Biochemist: The starting design is an antibody Fv against a leucine-rich repeat protein from Blastopirellula, or possibly one domain of it.

The target sequence is: MPDADPTELIDTLRQLGAKLRLRKSGRLHTVDFSPCGAAITEEHLALLDAAQKLEELDLSGTSVTDVGVERLVAYKGLKLLTLTGSQVSADGVKLLRKRMIGCRIVFLETR

The starting heavy and light chains are: VH: QVQLVQSGAEVKKPGASVKVSCKAFGYTFNIEFMHWVRQAPGQGLEWVGWIFPGVGKTNYAQKFQGRVTMTRDTSISTAYMELSRLRSDDTAVYYCARGENTSPGLDIWGQGTMVTVSS VL: DIQMTQSPSSVSASVGDRVTIACRASESISKFVNWYQQRPGKAPQLLIYAASTLESGVPSRFSGSGSGTDFTLTINSLQPEDFATYYCQQYYGYRRTFGGGTKLEIK

Co-folded model of the target and the binder:
């Protein structure tokens, strides 16, 4: 049986206000930062290095920029990444789509 | 209310190490970035790095890679910075500072810890 | 790392004057600049974040502007307590950097 993700990580993400979905193993499946909004930056992405099997990440409305793109491409198991209303540019999204072939990237323009 | 209280001044010889502590009061320690910034006498501010206490993740300025270690003890809401292989140009006041949750400005600062490195 | 070049390194001014301090980033950093005030013998205090947003409790005589590479801090109608050293700081990347500082002195 694979080990659960660290309790400290899970507790910290909840304290930040993120919505989480855990697998039966105790590993994170989904981290949804959208309730946290602009308080989340690319520095917070470093927290996810401890997540072993993260599949879905929602960064909607966060302050994540193109600087965060390099870290995002390192999450090789990621299958859904939502960036709507973040600070990632259209060029950043284009790079992510090129680099993260197995990952659906949601970036809806808002007017 | 919200406050950061640092350990006292240190005098060290070249080649030694120093460990400065920073105790947090009045906020949720685990979910705010803790930064370390130093200032040599008569000089400007220099960012050393950050720790995120909830998981212990760190990020250091390139200049300090291999010489600095940032840790924490969440049970007592205390962050630590250890700088090794000290040299005279490490003489500085070392500050801890909290990043604000809604923007990463350093909104609360400790009183500073003077570290003097002299032969 | 992103360098922040701050100018001037010092300025002399009188109470009531208007002062502008400049900070230039080595690459485009959007609006991700903070400004700090440091009085002699004290820890720095945050004045402005996101280039132009005043921190709570900061007097309205302080203002910030800029985006991309060029940023300014303006102090209107200087008061005696404003004579201090001012620092910009970028937070666009994972590794923060400060400008070299601007010392504001009484003329």
């Amino acid at each position: 049986m694979p080990d659960a993700d660290p309790t400290e990580l899970i507790d910290t993400l909840r304290q930040l206000g993120a919505k989480l979905r855990l697998r039966k193993s105790g590993r994170l499946h989904t981290v949804d930062f959208s309730p946290c909004g602009a308080a989340i930056t690319e520095e917070h992405l470093a927290l996810l290095d401890a997540a072993q099997k993260l599949e879905e990440l929602d960064l909607s409305g966060t302050s994540v920029t193109d600087v965060g793109v390099e870290r995002l491409v390192a999450y090789k198991g990621l299958k859904l990444l939502t960036l709507t209303g973040s600070q990632v540019s259209a060029d950043g999204v284009k790079l992510l789509r090129k680099r993260m072939i197995g990952c659906r990237i949601v970036f809806l323009e808002t007017r | 209310q919200v406050q950061l209280v640092q350990s006292g001044a240190e005098v060290k010889k070249p080649g030694a190490s120093v460990k400065v502590s920073c105790k947090a009061f009045g906020y949720t320690f685990n979910i705010e970035f803790m930064h370390w910034v130093r200032q040599a006498p008569g000089q400007g501010l220099e960012w050393v790095g950050w720790i995120f206490p909830g998981v212990g993740k760190t990020n250091y300025a390139q200049k300090f890679q291999g010489r600095v270690t940032m840790t924490r003890d969440t049970s007592i809401s205390t962050a630590y910075m250890e700088l090794s292989r000290l040299r005279s140009d490490d003489t500085a006041v070392y500050y801890c500072a909290r990043g604000e949750n809604t923007s990463p400005g350093l909104d609360i600062w400790g009183q500073g810890t003077m570290v003097t490195v002299s032969s | 790392d992103i360098q922040m070049t701050q100018s001037p390194s010092s300025v002399s001014a009188s109470v009531g004057d208007r002062v502008t301090i400049a900070c230039r980033a080595s690459e485009s950093i959007s609006k991700f600049v903070n400004w700090y005030q440091q009085r002699p013998g004290k820890a720095p205090q945050l004045l402005i974040y996101a280039a132009s947003t005043l921190e709570s409790g900061v007097p309205s005589r302080f203002s910030g502007s800029g985006s991309g590479t060029d940023f300014t801090l303006t102090i209107n109608s200087l008061q005696p307590e404003d004579f201090a050293t001012y620092y910009c700081q970028q937070y666009y990347g994972y590794r923060r950097t400060f400008g070299g500082g601007t010392k504001l002195e009484i003329k």

How does the antibody sit?

Structural biologist: All the structures and binding outcomes here are computed predictions, and none comes from an assay. Numbering runs sequentially along each chain, with no antibody scheme.

The antibody covers several helices and adjoining loops. Heavy Ile31, Phe52 and Val55 lie on a largely hydrophobic patch that includes target Leu9, Thr12, Leu16 and Leu47. Heavy Phe33 rests against target Glu43 and His44, and that glutamate also takes a hydrogen bond from heavy Trp50 and a salt bridge from light Arg96. Heavy Lys57 and Arg72 pair with target Asp49 and Glu8, respectively, while light-chain aromatics reach target Glu42, Thr65 and Val67.

Biochemist: What happens with alanine in place of heavy Gly105?

Structural biologist: The mutation is predicted to be harmless, with no gain over the start. Neither residue keeps a steady contact with the target from this CDR-H3 position, and the glycine stays.

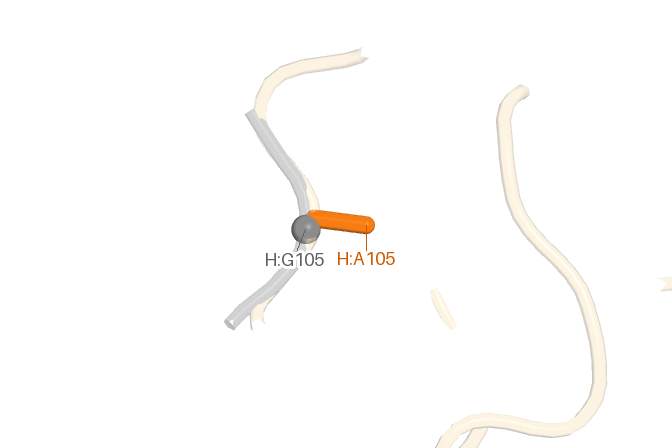
Alanine in place of heavy Gly105, with the old residue gray and the new one orange; target residues, blue in close-ups, are too distant to appear here. Dashes in these pictures mark polar contacts in a single prediction; the description keeps to bonds found in a majority of the models.

Biochemist: And phenylalanine in place of light Tyr92?

Structural biologist: This mutant ties with the start in silico and is not kept. The CDR-L3 tyrosine lies against target Thr65 and Val67, whereas phenylalanine retains only Val67. Elsewhere, heavy Val55 reaches target Thr12 and heavy Asn101 hydrogen-bonds to target His44. The hydroxyl seems dispensable.

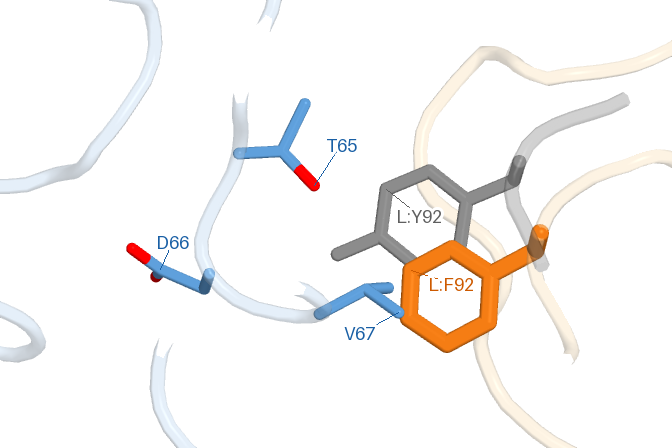
Phenylalanine in place of light Tyr92, with target Thr65, Asp66 and Val67.

Biochemist: What about isoleucine in place of heavy Val55?

Structural biologist: It underperforms the start in silico. The CDR-H2 valine nestles against target Leu9, but the mutant cannot be placed reliably, so its contacts are unknown. The extra carbon may be more than the site can accommodate. Valine stays.

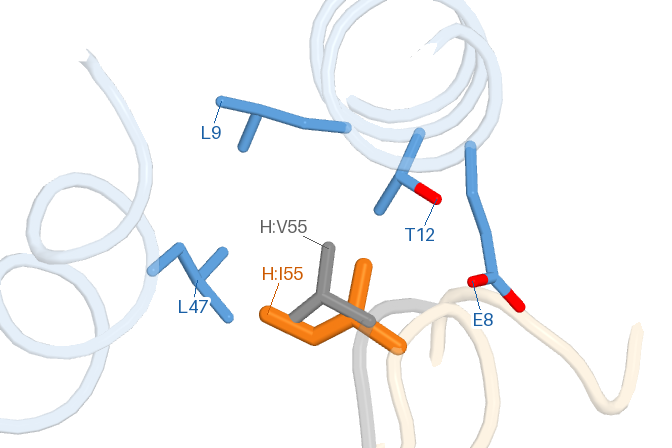
Isoleucine in place of heavy Val55, with target Glu8, Leu9, Thr12 and Leu47.

Biochemist: How does threonine fare in place of heavy Gly54?

Structural biologist: It is predicted to be very harmful and is dropped. The backbone of this CDR-H2 glycine hydrogen-bonds to target Thr12, while the mutant has no dependable binding arrangement. A branched side chain might obstruct that close approach, or resist a backbone shape that glycine adopts easily.

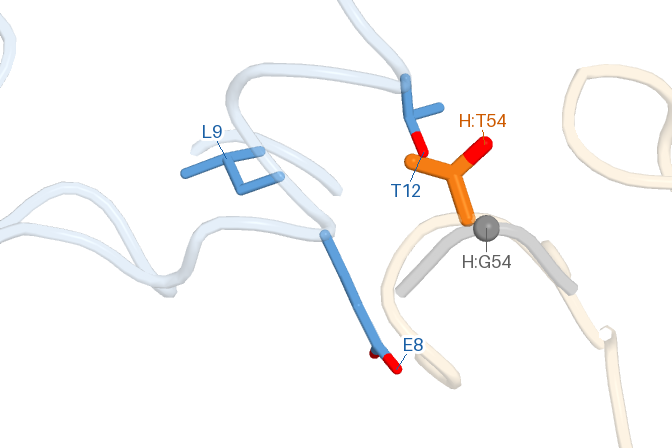
Threonine in place of heavy Gly54, laid onto the earlier design's pose, with target Glu8, Leu9 and Thr12.

Biochemist: And leucine in place of heavy Gly54?

Structural biologist: That mutant also underperforms the start by a wide margin in silico. Again, no trustworthy pose shows what becomes of the bond to target Thr12. Since polar and hydrophobic replacements both suffer, I infer a need for glycine's small size or flexibility. The starting design stands.

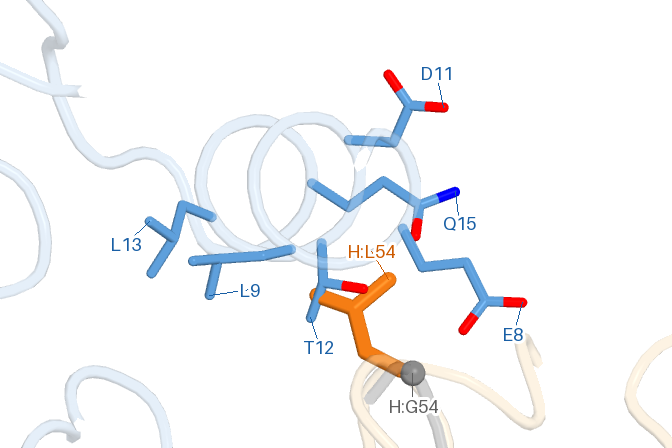
Leucine in place of heavy Gly54, laid onto the earlier design's pose, with target residues including Leu9, Thr12 and Gln15.

Biochemist: What does asparagine do in place of heavy Thr28?

Structural biologist: The mutant outperforms the start in silico and becomes the best design so far. In CDR-H1, threonine only grazes target Gln15, while asparagine hydrogen-bonds to it. The amide reaches farther and can both donate and accept, which plausibly explains the gain. Heavy Val55 also meets target Glu8. Heavy Gly54 loses its bond to target Thr12, suggesting that glycine's value goes beyond that bond.

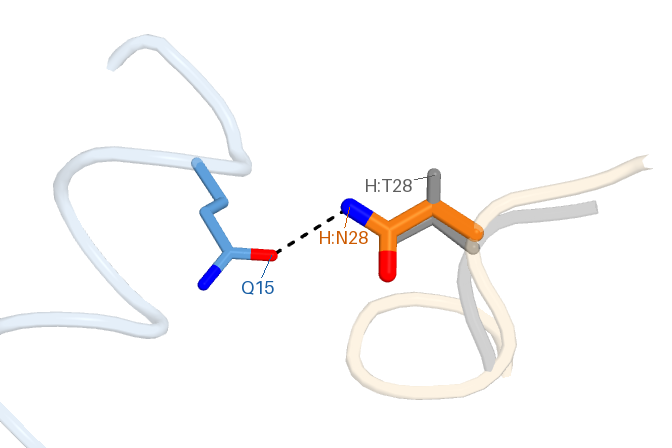
Asparagine in place of heavy Thr28, with target Gln15.

Biochemist: On that background, what about threonine in place of light Arg95?

Structural biologist: It is predicted to be harmless but no better, and is set aside. Neither CDR-L3 residue holds on to the target. Light Phe32 loses contact with target Gln87, and light Tyr92 with target Thr65, at no apparent cost.

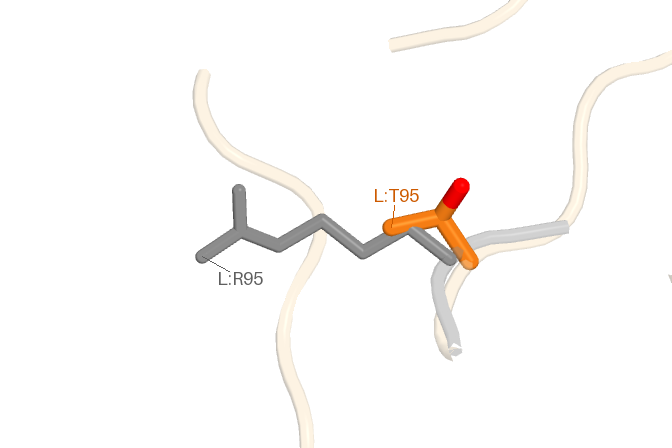
Threonine in place of light Arg95, with no target residue near enough to draw.

Biochemist: And proline in place of heavy Asn101?

Structural biologist: In silico, it comes out level with the best design so far. In that design the CDR-H3 asparagine merely brushes target Leu16, Ala39 and His44, and proline makes no lasting contact. There seems little to lose, and asparagine stays.

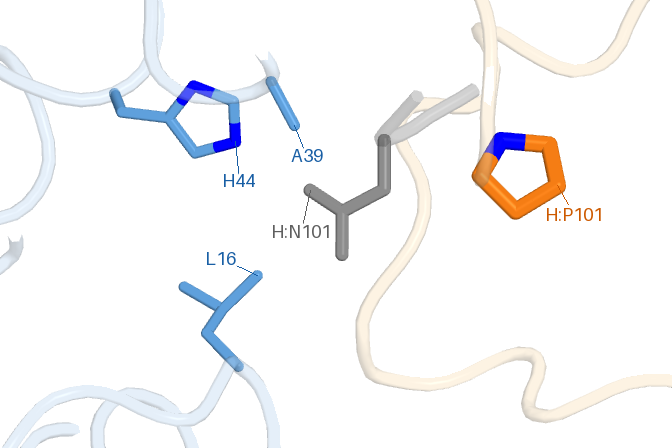
Proline in place of heavy Asn101, with target Leu16, Ala39 and His44.

Biochemist: How about arginine in place of heavy Pro104?

Structural biologist: This mutation is predicted to be very helpful, and it is carried forward with heavy Asn28. Proline has no stable contact, but arginine extends from CDR-H3 along target Thr41 and forms salt bridges with target Glu42 and Glu43. A long, positive side chain suits this acidic patch and probably drives the gain.

Other contacts shift too. Heavy Phe52 and Asn101 engage target His44, and heavy Gly54 regains its bond to target Thr12. Packing is lost between heavy Trp50 and target Glu43, light Phe32 and target Gln87, and light Tyr92 and target Thr65.

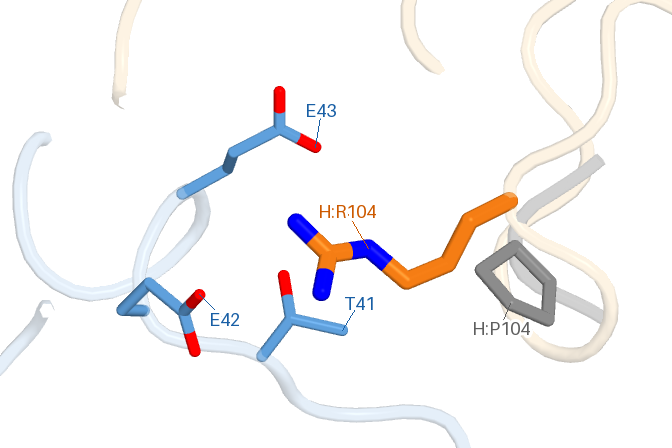
Arginine in place of heavy Pro104, with target Thr41, Glu42 and Glu43.

Biochemist: What happens with histidine in place of heavy Phe33?

Structural biologist: It severely underperforms the best design so far in silico, so phenylalanine stays. Both rings lie against target Glu43 and His44 from CDR-H1, while heavy Val55 trades target Leu9 for Leu47. The contacts do not explain so large a drop, though a smaller, more polar ring may fit less well.

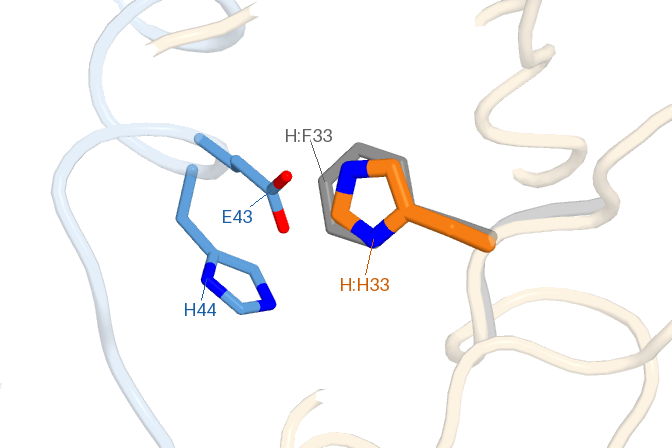
Histidine in place of heavy Phe33, with target Glu43 and His44.

Biochemist: And serine in place of heavy Glu100?

Structural biologist: The prediction is a harmless mutation without benefit, and it is not kept. Neither CDR-H3 residue steadily touches the target. Heavy Phe52 and Asn101 stop packing against target His44, and heavy Arg104 loses its salt bridge to target Glu43, so those contacts may be expendable.

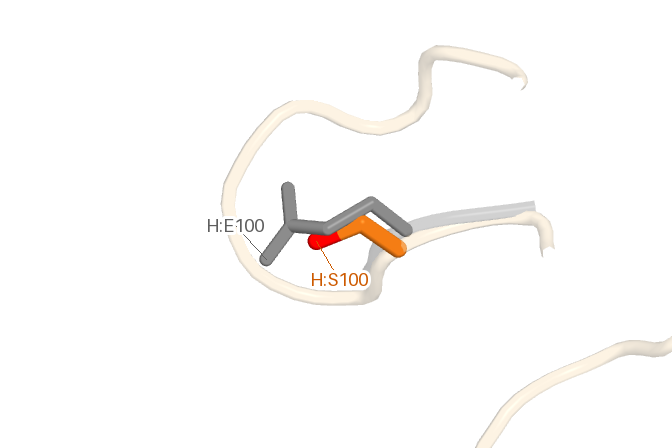
Serine in place of heavy Glu100, with no target residue near enough to draw.

Biochemist: What about tyrosine in place of heavy Phe33, together with histidine in place of light Tyr92?

Structural biologist: The pair is predicted to be very harmful, and neither is retained. Tyrosine keeps the packing against target Glu43 and His44 and adds hydrogen bonding to the backbone there. Histidine preserves the contact with target Val67. Light Tyr94 gains target Glu43, and heavy Phe52 loses target His44. These shifts do not account for the result, and neither mutation can be blamed alone. Added hydrogen bonds evidently do not guarantee a better prediction.

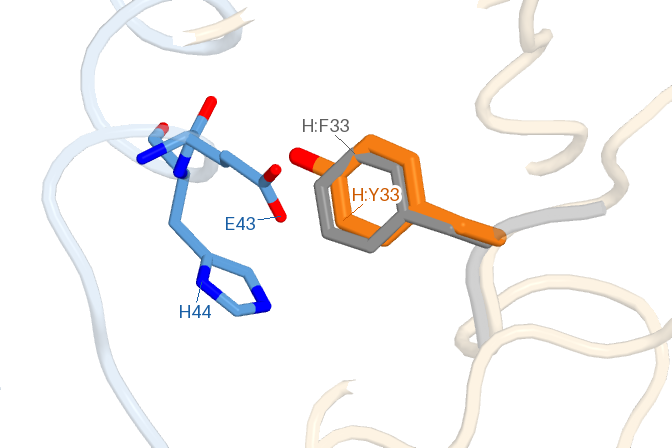
Tyrosine in place of heavy Phe33, with target Glu43 and His44.

Biochemist: How does glutamine fare in place of heavy Arg104?

Structural biologist: It underperforms the best design so far in silico. Glutamine still lies along target Thr41 but cannot form the salt bridges to Glu42 and Glu43, although heavy Trp50 recovers its packing against target Glu43. This supports a role for the positive charge, and arginine stays.

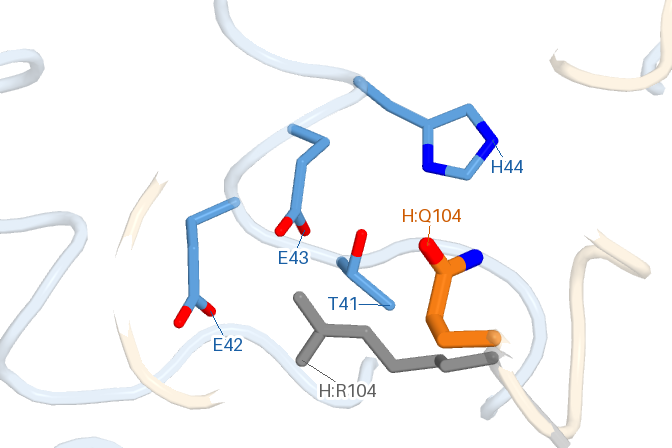
Glutamine in place of heavy Arg104, with target Thr41, Glu42, Glu43 and His44.

Biochemist: And alanine in place of heavy Gly105, combined with threonine in place of light Arg95?

Structural biologist: This mutant outperforms the best design so far in silico, and both mutations are carried forward. Neither position has a steady target contact before or after, though light Tyr94 gains packing against target Glu43. Each mutation is neutral alone on an earlier background, so neither can take the credit. An indirect effect on loop shape is possible, but the contacts leave the cause open.

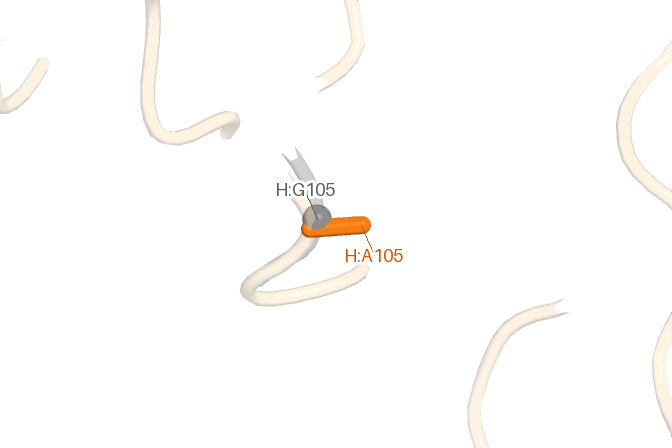
Alanine in place of heavy Gly105, with no target residue near enough to draw.

Biochemist: How does leucine fare in place of heavy Phe33?

Structural biologist: It is predicted to be harmful and is dropped. Leucine keeps phenylalanine's contact with target Glu43 but loses His44. Heavy Trp50 swaps its hydrogen bond to target Glu43 for packing, heavy Phe52 loses target Leu16, and heavy Val55 moves from target Leu9 to Glu8 and Leu47. Taken with histidine, this suggests that the site prefers a ring that is both flat and nonpolar.

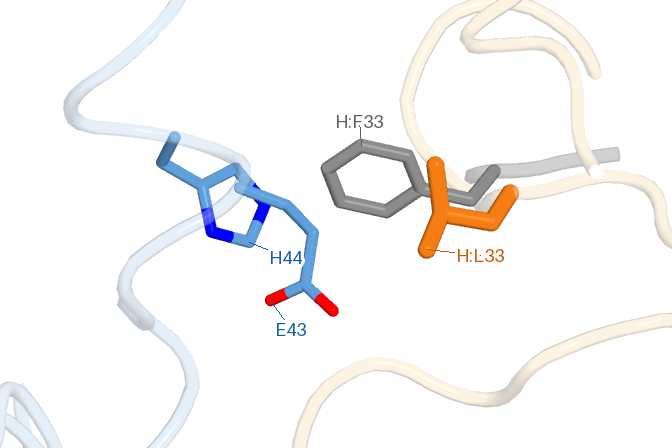
Leucine in place of heavy Phe33, with target Glu43 and His44.

Biochemist: What about valine in place of heavy Asn30, along with valine in place of heavy Thr102?

Structural biologist: Together they are predicted to be harmless, only matching the best design so far, and are not kept. At position 30 in CDR-H1, either residue just skims target Thr12 and Gln15. In CDR-H3, heavy Val102 turns a glancing contact with target Ala39 into packing, while heavy Asn101 loses its packing against target His44. The tie suggests that these peripheral positions tolerate hydrophobic side chains without rewarding them, although opposing effects could be cancelling.

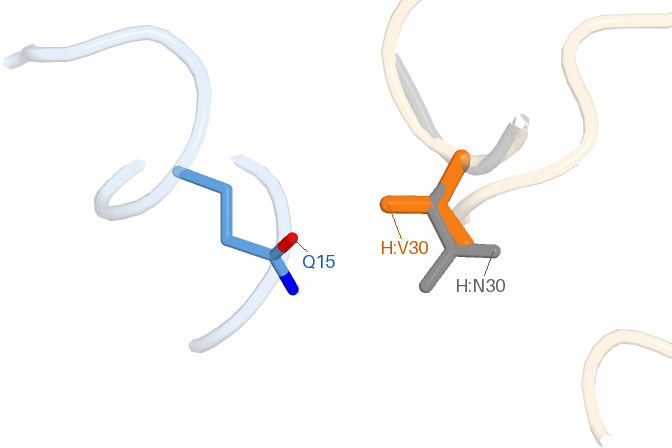
Valine in place of heavy Asn30, with target Gln15.

Biochemist: Which design is best overall?

Structural biologist: The one with heavy Asn28, Arg104 and Ala105 and light Thr95, which far outperforms the start in silico and has a confidently modelled interface.

Its chains are: VH: QVQLVQSGAEVKKPGASVKVSCKAFGYNFNIEFMHWVRQAPGQGLEWVGWIFPGVGKTNYAQKFQGRVTMTRDTSISTAYMELSRLRSDDTAVYYCARGENTSRALDIWGQGTMVTVSS VL: DIQMTQSPSSVSASVGDRVTIACRASESISKFVNWYQQRPGKAPQLLIYAASTLESGVPSRFSGSGSGTDFTLTINSLQPEDFATYYCQQYYGYTRTFGGGTKLEIK

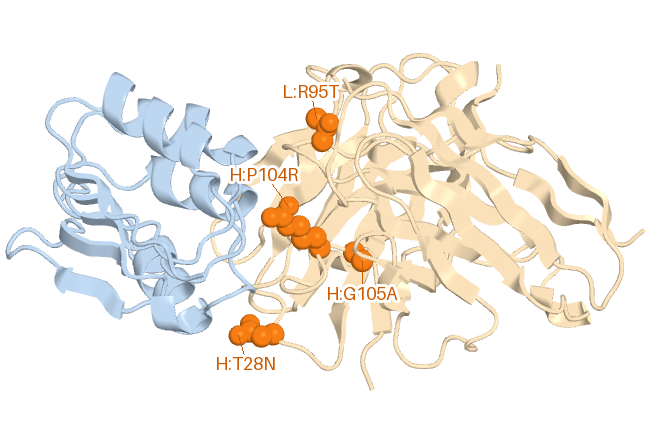
The whole final complex, with the target pale blue, the binder pale orange and the side chains that differ from the start as orange spheres.

Biochemist: What does this target want from a binder?

Structural biologist: The predictions favor a snug nonpolar core with positive charges facing the target's acids. They prefer phenylalanine at heavy 33 against target Glu43 and His44, arginine at heavy 104 beside target Glu42, and asparagine at heavy 28 to hydrogen-bond with target Gln15. Heavy Ala105 and light Thr95 are favored together. Heavy Ile31, Trp50, Phe52, Lys57 and Arg72 and light Tyr94 and Arg96 also carry the modelled interface, though no mutant tests them.

The predictions argue against enlarging heavy Gly54 or Val55, removing the charge at heavy 104, or putting histidine or leucine at heavy 33. They also disfavor tyrosine there when paired with histidine at light 92.